# Interface mutations in a nanobody designed against a plasmid stabilization protein

The nanobody covered a stretch of β-sheet, with its flanking helices and loops, on a plasmid stabilization protein from Bacillota. Leucine and isoleucine side chains gave this surface a hydrophobic patch, bordered by arginines and acidic residues.

Target sequence: MMFTLRFSRQAHKFLEKQPLDVRHRIRMALLELAKNPLANRQVKRLAGTDELLRLRIGDFRVVFSIEQEELLILIIAIGNRGDIYRRL

Starting nanobody sequence: QLQLVETGGGLVKPGGSLRLSCVVSGFNVNFYPWAWVRQAPGKELEWVSSIRDDFDDTYYEDSVKGRFTISTDNAKNTLYLQMSSLKPEDTAVYYCARARLLGRTFAYWGQGTQVTVSS

Predicted starting complex, target first:
């Protein structure tokens, strides 16, 4: 089963700012997430939320949620581990 | 903790306008989907409009399209419903809610604000 990825404005802008090799690395990790998001070992639930999850990609973090019935993964924010949670 | 406070209801004549406000505490309005729902006397809750501003998504129930506009203001952490061309059938208690699924499930909602459209 494969989920469709949608990107927020922040996530899109973050990726546009990255060098191509970093952008590719993040996109490949997100494609792997889309294949089986809940079996991914780099995924954890965010403390203090009911529905937000995070994916770890080296020093980057991706905050996302799953719309299971629509087979959608909403990529809400992407950032470095020290910065990402200030925006939530 | 999530808190939702609706204001802006009142009595208005047919054809009039009203802006409802929903001040959100505990959650950033920009990172979650929100909805307006209403309940007319003796009727079930009816979904009116939804927004997910961080994804540029807005949706409206057919009977309010072109008359109502949902929006957010991140600086005030507030959700709005601008209502125009109001009709007597828009009379209801209006609630803002954090949406989980389109039109069906609302985990949290405020106490509501009464809108009455009458001559």

All structures and effects on binding were computed rather than measured, and the predictions may be mistaken. Residues were numbered sequentially along each chain, not by an antibody scheme.

In the starting model, binder Phe31 in CDR1 rested against target Ile76, Arg87 and Leu88. In CDR2, binder Phe55 lay across target Arg6, Phe7, Ser8, Leu74 and Ile76. Salt bridges joined binder Asp53 and Asp56 to target Arg9, binder Asp57 to target Arg6, and binder Arg98 in CDR3 to target Glu51. Each mutant of the binder was made from, and compared with, the best design up to that point, called the template.

## 1. Leu102 to Trp

Mutating Leu102 to Trp in CDR3 was computed to be about neutral, and the template was retained. The leucine had made no consistent contact with the target, and the larger indole only grazed target Arg6 and Glu67. In this pose, the added surface apparently found little to bury.

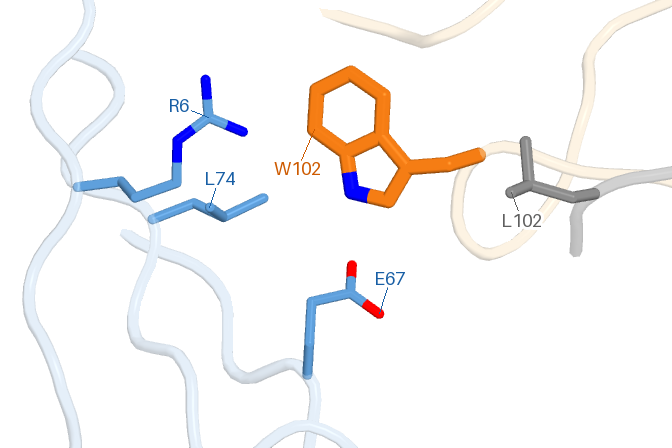
Leu102 to Trp, with the old binder laid onto the new pose, the old side chain in gray, the new one in orange, and target Arg6, Glu67 and Leu74 in blue. The close-ups each come from a single predicted structure, whose polar contacts are dashed; the text counts only contacts that most of the models share.

## 2. Leu101 to Phe

Leu101 to Phe in CDR3 was computed to be favorable, and this mutant became the template. The leucine had only brushed target Glu67, whereas the phenylalanine settled against target Glu51, Leu52 and Ile76 and hydrogen-bonded to Glu51 through its backbone. The flat ring probably gave CDR3 a foothold on the hydrophobic patch.

The binder also moved, bringing its Asp54 against target Ser8 and Arg9, and its Arg52 near the similarly charged target Arg6. Binder Tyr32 left target Leu52, and binder Arg98 lost its salt bridge to target Glu51.

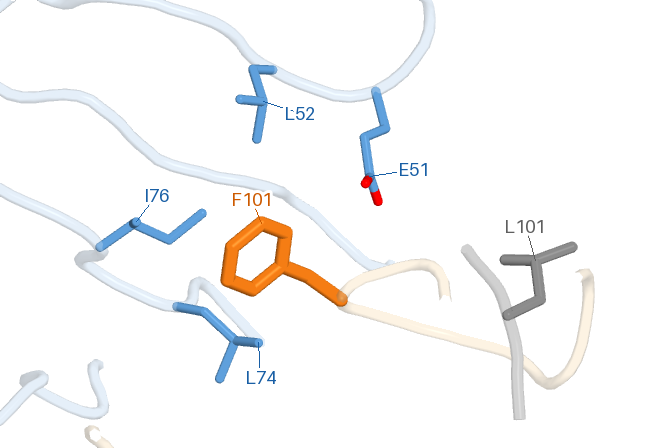
Leu101 to Phe beside target Glu51, Leu52, Leu74 and Ile76, with the old binder superposed on the new pose.

## 3. Asp54 to Trp and Asp57 to Trp

Together, Asp54 to Trp and Asp57 to Trp in CDR2 were computed to be strongly unfavorable. In the template, binder Asp54 had formed a salt bridge and a backbone hydrogen bond with target Arg9, while binder Asp57 had paired with target Arg6. The mutant could not be placed reliably on the target. Lost charge pairing and added bulk were both plausible causes, and neither mutation could be singled out.

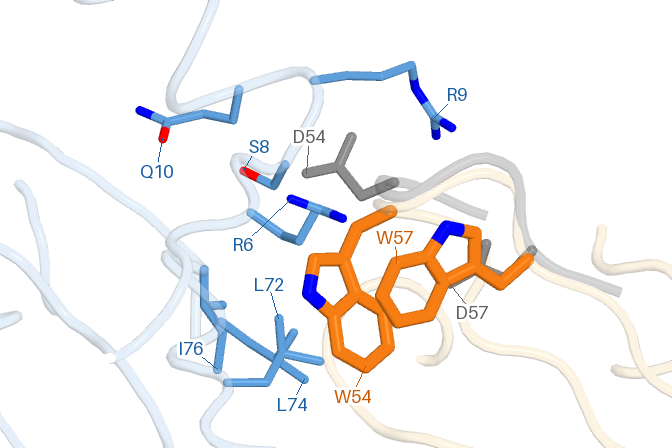
Asp54 to Trp and Asp57 to Trp, with target residues including Arg6, Ser8, Arg9 and Gln10.

## 4. Asp53 to Glu and Phe101 to Leu

The mutant combining Asp53 to Glu in CDR2 with Phe101 to Leu in CDR3 was computed to be unfavorable. Binder Glu53 kept the aspartate's salt bridge and backbone hydrogen bond to target Arg9. Binder Leu101 gave up the ring's contacts with target Glu51, Leu52 and Ile76 and lay against Glu67 and Leu74 instead.

As the binder repositioned, its Tyr32 returned to target Leu52 and its Arg98 paired with target Asp50. Undoing the gain of mutant 2 could explain the result, although Glu53 was not tested alone.

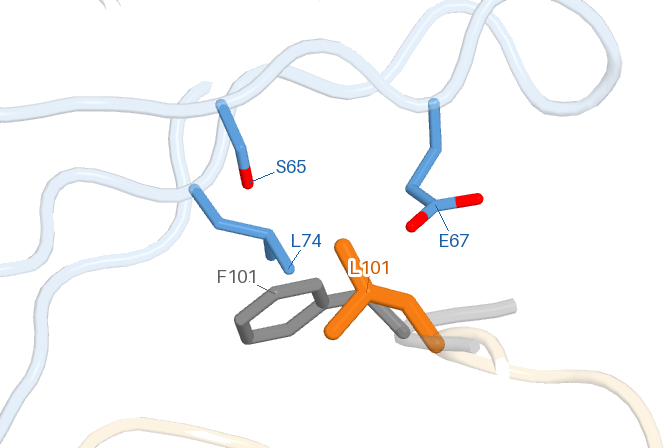
Phe101 to Leu near target Ser65, Glu67 and Leu74, with the old binder overlaid on the new pose.

## 5. Phe31 to Ser and Asp56 to Trp

For Phe31 to Ser in CDR1 with Asp56 to Trp in CDR2, the computed effect was highly unfavorable. Binder Phe31 had covered target Ile76, Ala77, Arg87 and Leu88, a surface too broad for serine, and binder Asp56 had offset the charge of target Arg9. No dependable model of the complex emerged, and either loss, or both, could have been responsible.

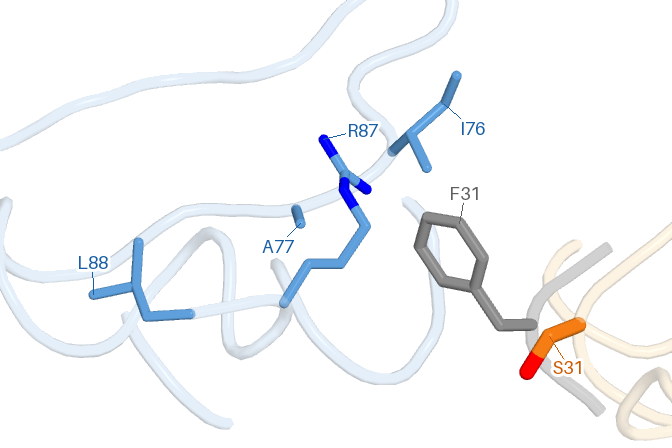
Phe31 to Ser with target Ile76, Ala77, Arg87 and Leu88.

## 6. Tyr32 to Leu

Tyr32 to Leu in CDR1 was computed to be very unfavorable. The tyrosine had made only glancing contact with target Arg87 and Leu88, yet the mutant's position on the target became uncertain. Those light contacts did not explain so large an effect.

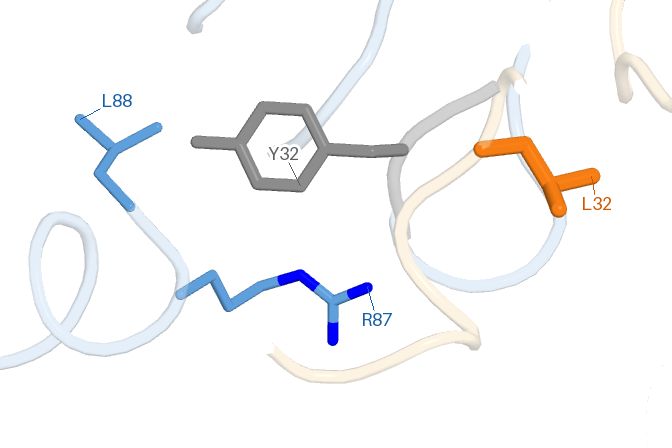
Tyr32 to Leu beside target Arg87 and Leu88, with the mutant laid onto the earlier design's pose.

## 7. Tyr32 to Arg

Changing Tyr32 to Arg was computed to be strongly unfavorable as well, and again no reliable pose was found. Repulsion from nearby target Arg87 was conceivable, but it could not account for the similar result with leucine. A reason fitting both mutants was that the tyrosine ring helped hold CDR1 in shape.

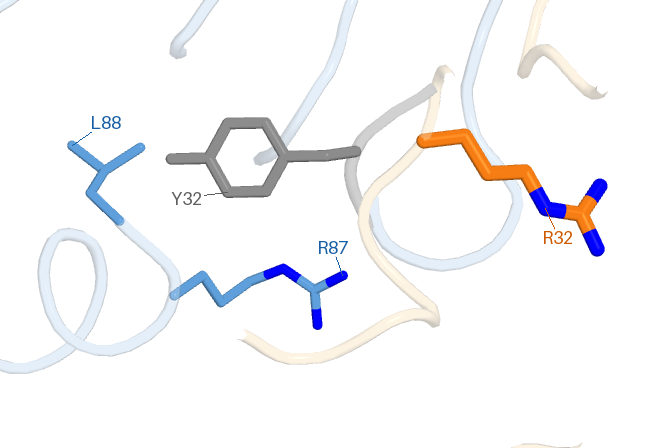
Tyr32 to Arg near target Arg87 and Leu88, with the mutant superposed on the earlier design's pose.

## 8. Asp54 to Lys

The charge reversal Asp54 to Lys in CDR2 was computed to be unfavorable by a wide margin. The hydrogen bond between this residue's backbone and that of target Arg9 survived, but the salt bridge and the close fit against target Ser8 and Arg9 did not. The position therefore appeared to need a negative side chain beside the arginine.

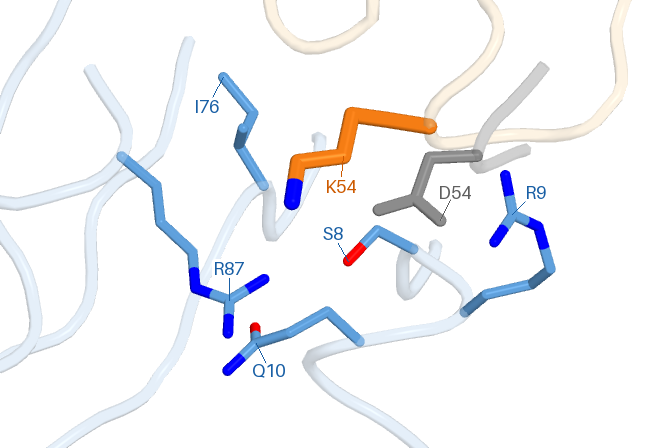
Asp54 to Lys with target Ser8, Arg9, Gln10, Ile76 and Arg87.

## 9. Asp54 to Glu and Leu102 to Trp

Asp54 to Glu in CDR2 with Leu102 to Trp in CDR3 was computed to be favorable, and both mutations entered the template. The longer acid kept the salt bridge and backbone pairing with target Arg9 and added hydrogen bonds to the backbone of target Arg9 and Gln10.

Binder Leu102 had by now been lying against target Ser65, Ile66, Glu67 and Leu74. Tryptophan covered much the same area, reached target Leu72, and hydrogen-bonded to Ser65 and the Ile66 backbone. Elsewhere, binder Asn28 bonded to the backbone of target Arg87, and binder Phe31 met target Gln10. The tryptophan, neutral in mutant 1, may have suited the pose adopted with Phe101, but its share could not be separated from that of Glu54.

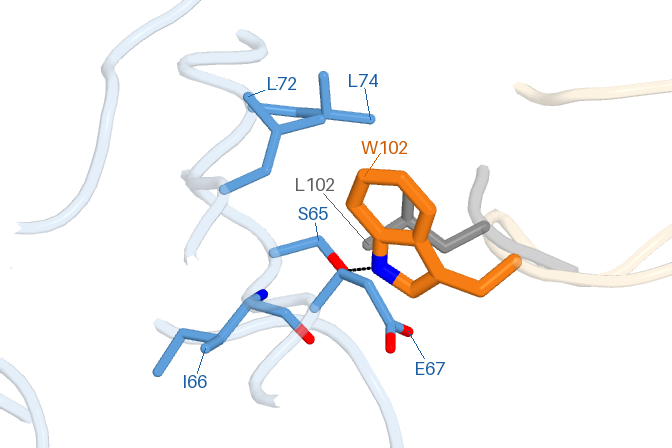
Leu102 to Trp with target Ser65, Ile66, Glu67, Leu72 and Leu74.

## 10. Asp56 to Phe and Asp57 to Leu

The CDR2 pair Asp56 to Phe and Asp57 to Leu was computed to be highly unfavorable. The aspartates had formed salt bridges with target Arg9 and Arg6, respectively, which hydrophobic side chains could not replace, and the mutant had no well-defined placement. As with mutants 3 and 5, the result suggested a need for acidic residues here without isolating either position.

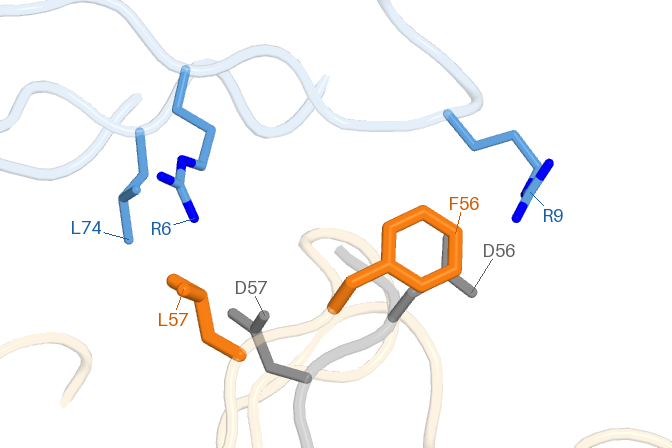
Asp56 to Phe and Asp57 to Leu with target Arg6, Arg9 and Leu74.

## 11. Phe106 to Ile

Phe106 to Ile in CDR3 was computed to make essentially no difference and was not carried forward. Neither side chain engaged the target consistently, so exchanging one hydrophobic residue for another presumably left the interface undisturbed.

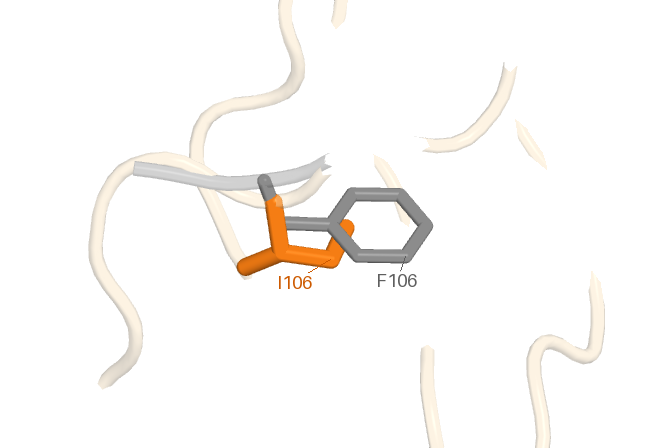
Phe106 to Ile, with no target residue close enough to be drawn.

## 12. Phe101 to Leu

On its own, Phe101 to Leu was computed to be strongly unfavorable. Leucine still touched target Glu51 and Leu52, but it no longer reached Ile76 or made the backbone hydrogen bond to Glu51. Neighboring binder Trp102 lost its hydrogen bonds to target Ser65 and Ile66, and a new salt bridge from binder Arg52 to target Glu67 did not compensate. The phenyl ring thus seemed both to fill its own site and to position the next residue.

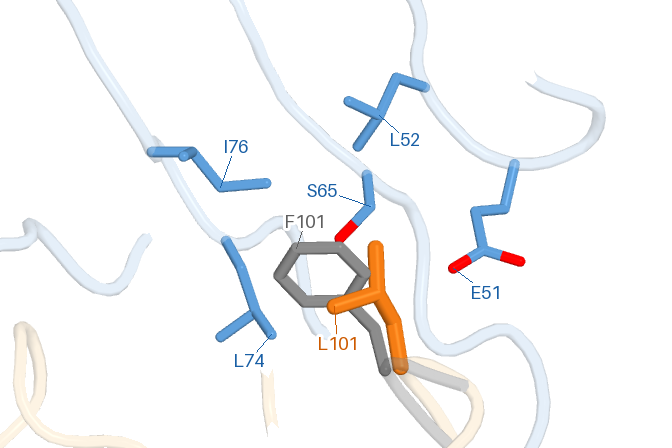
Phe101 to Leu with target Glu51, Leu52, Ser65, Leu74 and Ile76.

## 13. Phe101 to Leu and Trp102 to Gly

Combining Phe101 to Leu with Trp102 to Gly gave a very unfavorable computed result. Binder Leu101 merely skimmed target Glu67, and Gly102 kept none of the tryptophan's contacts along the sheet. Binder Arg100 also lost a salt bridge to target Asp50. Although binder Tyr32 and Arg52 picked up target Leu52 and Glu67, respectively, CDR3 appeared largely to disengage without these aromatic side chains.

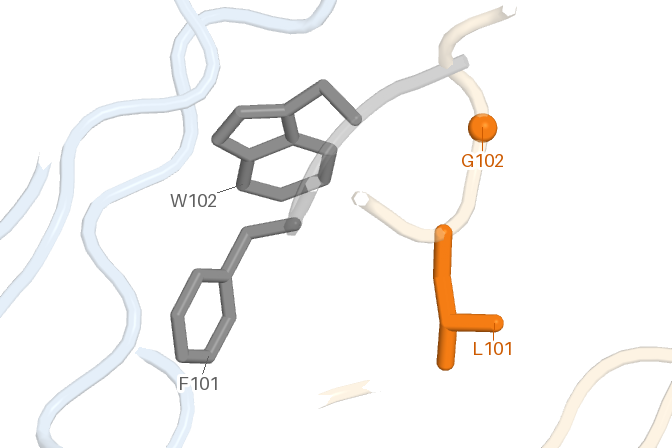
Phe101 to Leu and Trp102 to Gly, with the old binder laid onto the new pose and no target residue near enough to be drawn.

## 14. Phe101 to Pro

Phe101 to Pro was computed to be far less favorable than the template. Proline sat against target Glu51 and Glu67, losing the hydrophobic contacts with Leu52 and Ile76. The backbone hydrogen bond to target Glu51 disappeared, consistent with proline's lack of an amide hydrogen. Binder Phe31, Arg100 and Trp102 also lost interactions with target Leu88, Asp50 and Ser65, respectively, suggesting a wider disturbance.

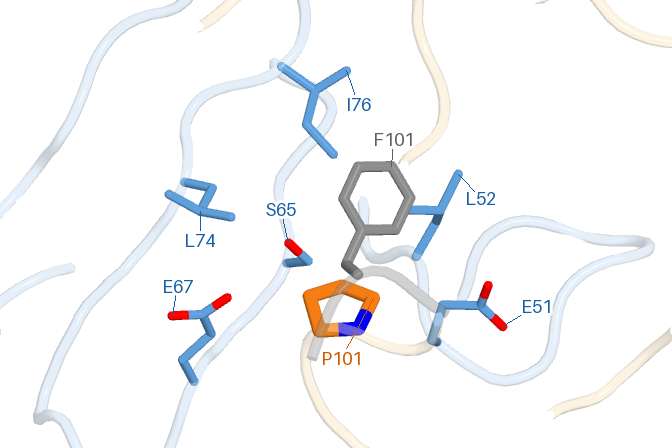
Phe101 to Pro with target Glu51, Leu52, Ser65, Glu67, Leu74 and Ile76.

## 15. Phe55 to Tyr

For Phe55 to Tyr in CDR2, a large unfavorable effect was computed. Tyrosine retained the contacts with target Arg6, Phe7, Ser8 and Leu74 and gained a hydrogen bond to the backbone of target Ile75, but it lost contact with Ile76. The new bond probably did not repay the cost of burying a hydroxyl group and loosening the hydrophobic fit.

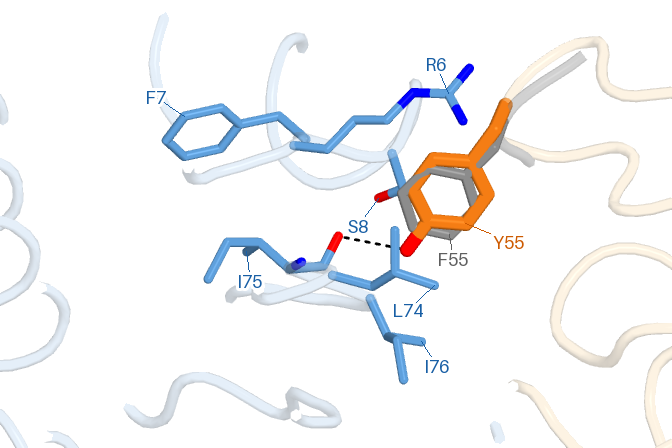
Phe55 to Tyr with target Arg6, Phe7, Ser8, Leu74, Ile75 and Ile76.

## 16. Phe101 to His

The mutation Phe101 to His was computed to be unfavorable. Histidine made only marginal contact with target Glu51 and Glu67 and none with Leu52 or Ile76. The salt bridge from binder Arg100 to target Asp50 and the hydrogen bond from binder Trp102 to target Ser65 were also lost. Taken with leucine and proline, this smaller, more polar ring implied that the site preferred a side chain both aromatic and hydrophobic.

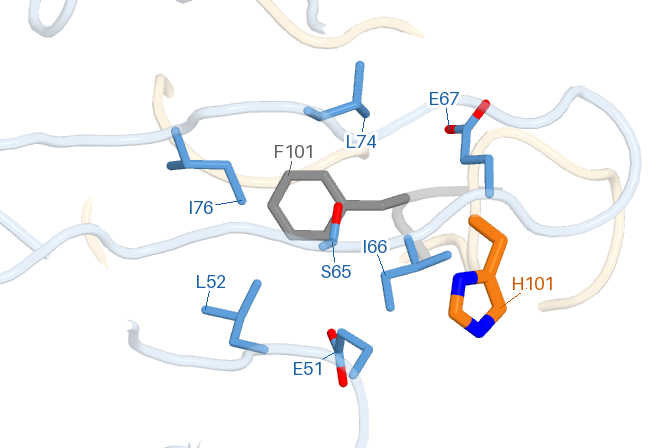
Phe101 to His with target residues including Glu51, Leu52, Glu67 and Ile76.

## 17. Phe55 to Leu

Mutating Phe55 to Leu was computed to be strongly unfavorable. Leucine preserved the backbone hydrogen bond to target Arg6 and still met Ser8 and Leu74, but it no longer lay against Arg6, Phe7 or Ile76. Both replacements at this position had lost target Ile76, suggesting that the site closely matched an unsubstituted phenyl ring.

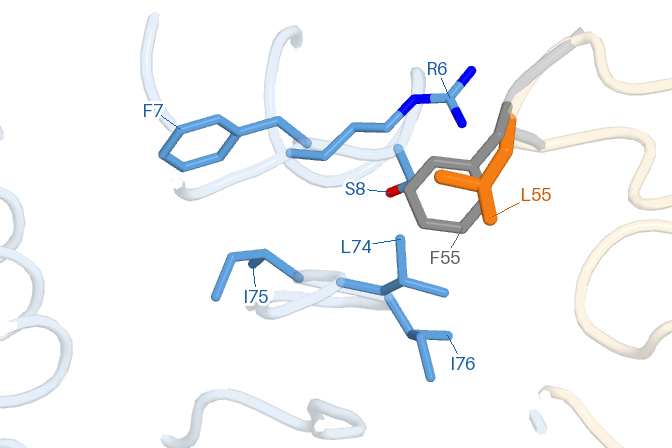
Phe55 to Leu with target Arg6, Phe7, Ser8, Leu74, Ile75 and Ile76.

## 18. Trp34 to Met

Trp34 to Met in CDR1 was computed to be favorable, and the mutation was carried into the template. Neither residue made a persistent contact with the target, so the contacts did not explain the gain. The smaller, flexible side chain may have acted indirectly, through the binder's own packing.

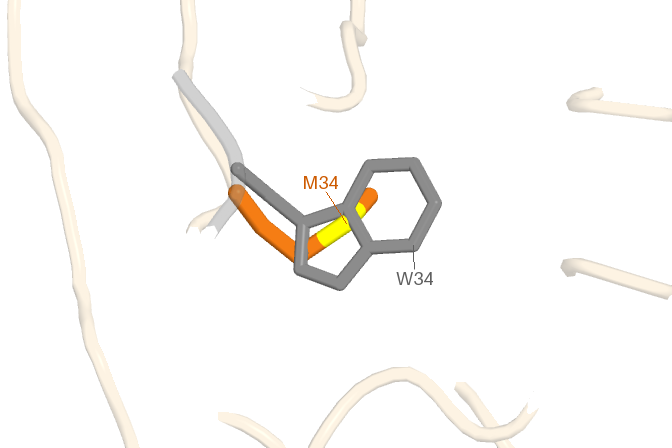
Trp34 to Met, with no target residue close enough to appear.

## 19. Phe27 to Lys

The computed effect of Phe27 to Lys in CDR1 was highly unfavorable. The phenylalanine had only lightly touched target Leu88, and lysine made no regular contact. However, binder Asn28 lost its hydrogen bonds to the backbone of target Arg87 and Leu88, and binder Phe31 left target Gln10. New contacts from binder Phe101 to target Thr49, and from binder Trp102 to target Leu52 and Ile76, did not compensate. Phe27 probably supported the conformation of CDR1.

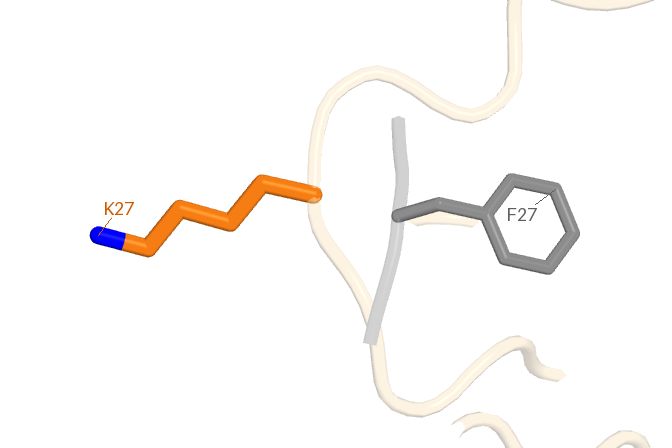
Phe27 to Lys, with the old binder overlaid on the new pose and no target residue near enough to be shown.

## Final design and preferences of the target

The best design was mutant 18, which carried Trp34 to Met, Asp54 to Glu, Leu101 to Phe and Leu102 to Trp. It was computed to be far more favorable than the starting nanobody, and its interface was predicted with confidence.

Final nanobody sequence: QLQLVETGGGLVKPGGSLRLSCVVSGFNVNFYPMAWVRQAPGKELEWVSSIRDEFDDTYYEDSVKGRFTISTDNAKNTLYLQMSSLKPEDTAVYYCARARFWGRTFAYWGQGTQVTVSS

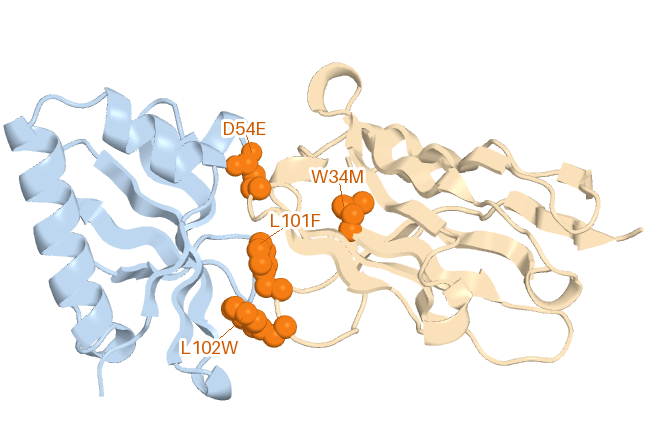
The whole final complex, with the target in pale blue, the binder in pale orange, and side chains that differ from the start as orange spheres.

The predictions favored a binder that covered the target's hydrophobic patch with aromatic rings. Binder Phe31, Phe55 and Phe101 converged on target Ile76, with the last two also meeting Leu74, while binder Trp102 extended the interface along target Ser65 to Glu67. Single mutations supported phenylalanine at positions 55 and 101, whereas the support for Phe31 and Trp102 came from paired mutations.

Beside this patch, the predictions favored an acidic CDR2, with binder Asp53, Glu54 and Asp56 around target Arg9 and binder Asp57 opposite target Arg6. In CDR1, where Asn28 bonded to the target's C-terminal backbone, they favored Phe27, Tyr32 and Met34, possibly for their influence on loop shape.

The changes to avoid, by these predictions, were a positive charge at binder position 54, hydrophobic replacements for the CDR2 acids, smaller or more polar substitutes for Phe55 and Phe101, and removal of the rings at positions 27 and 32, however slight their contact with the target appeared.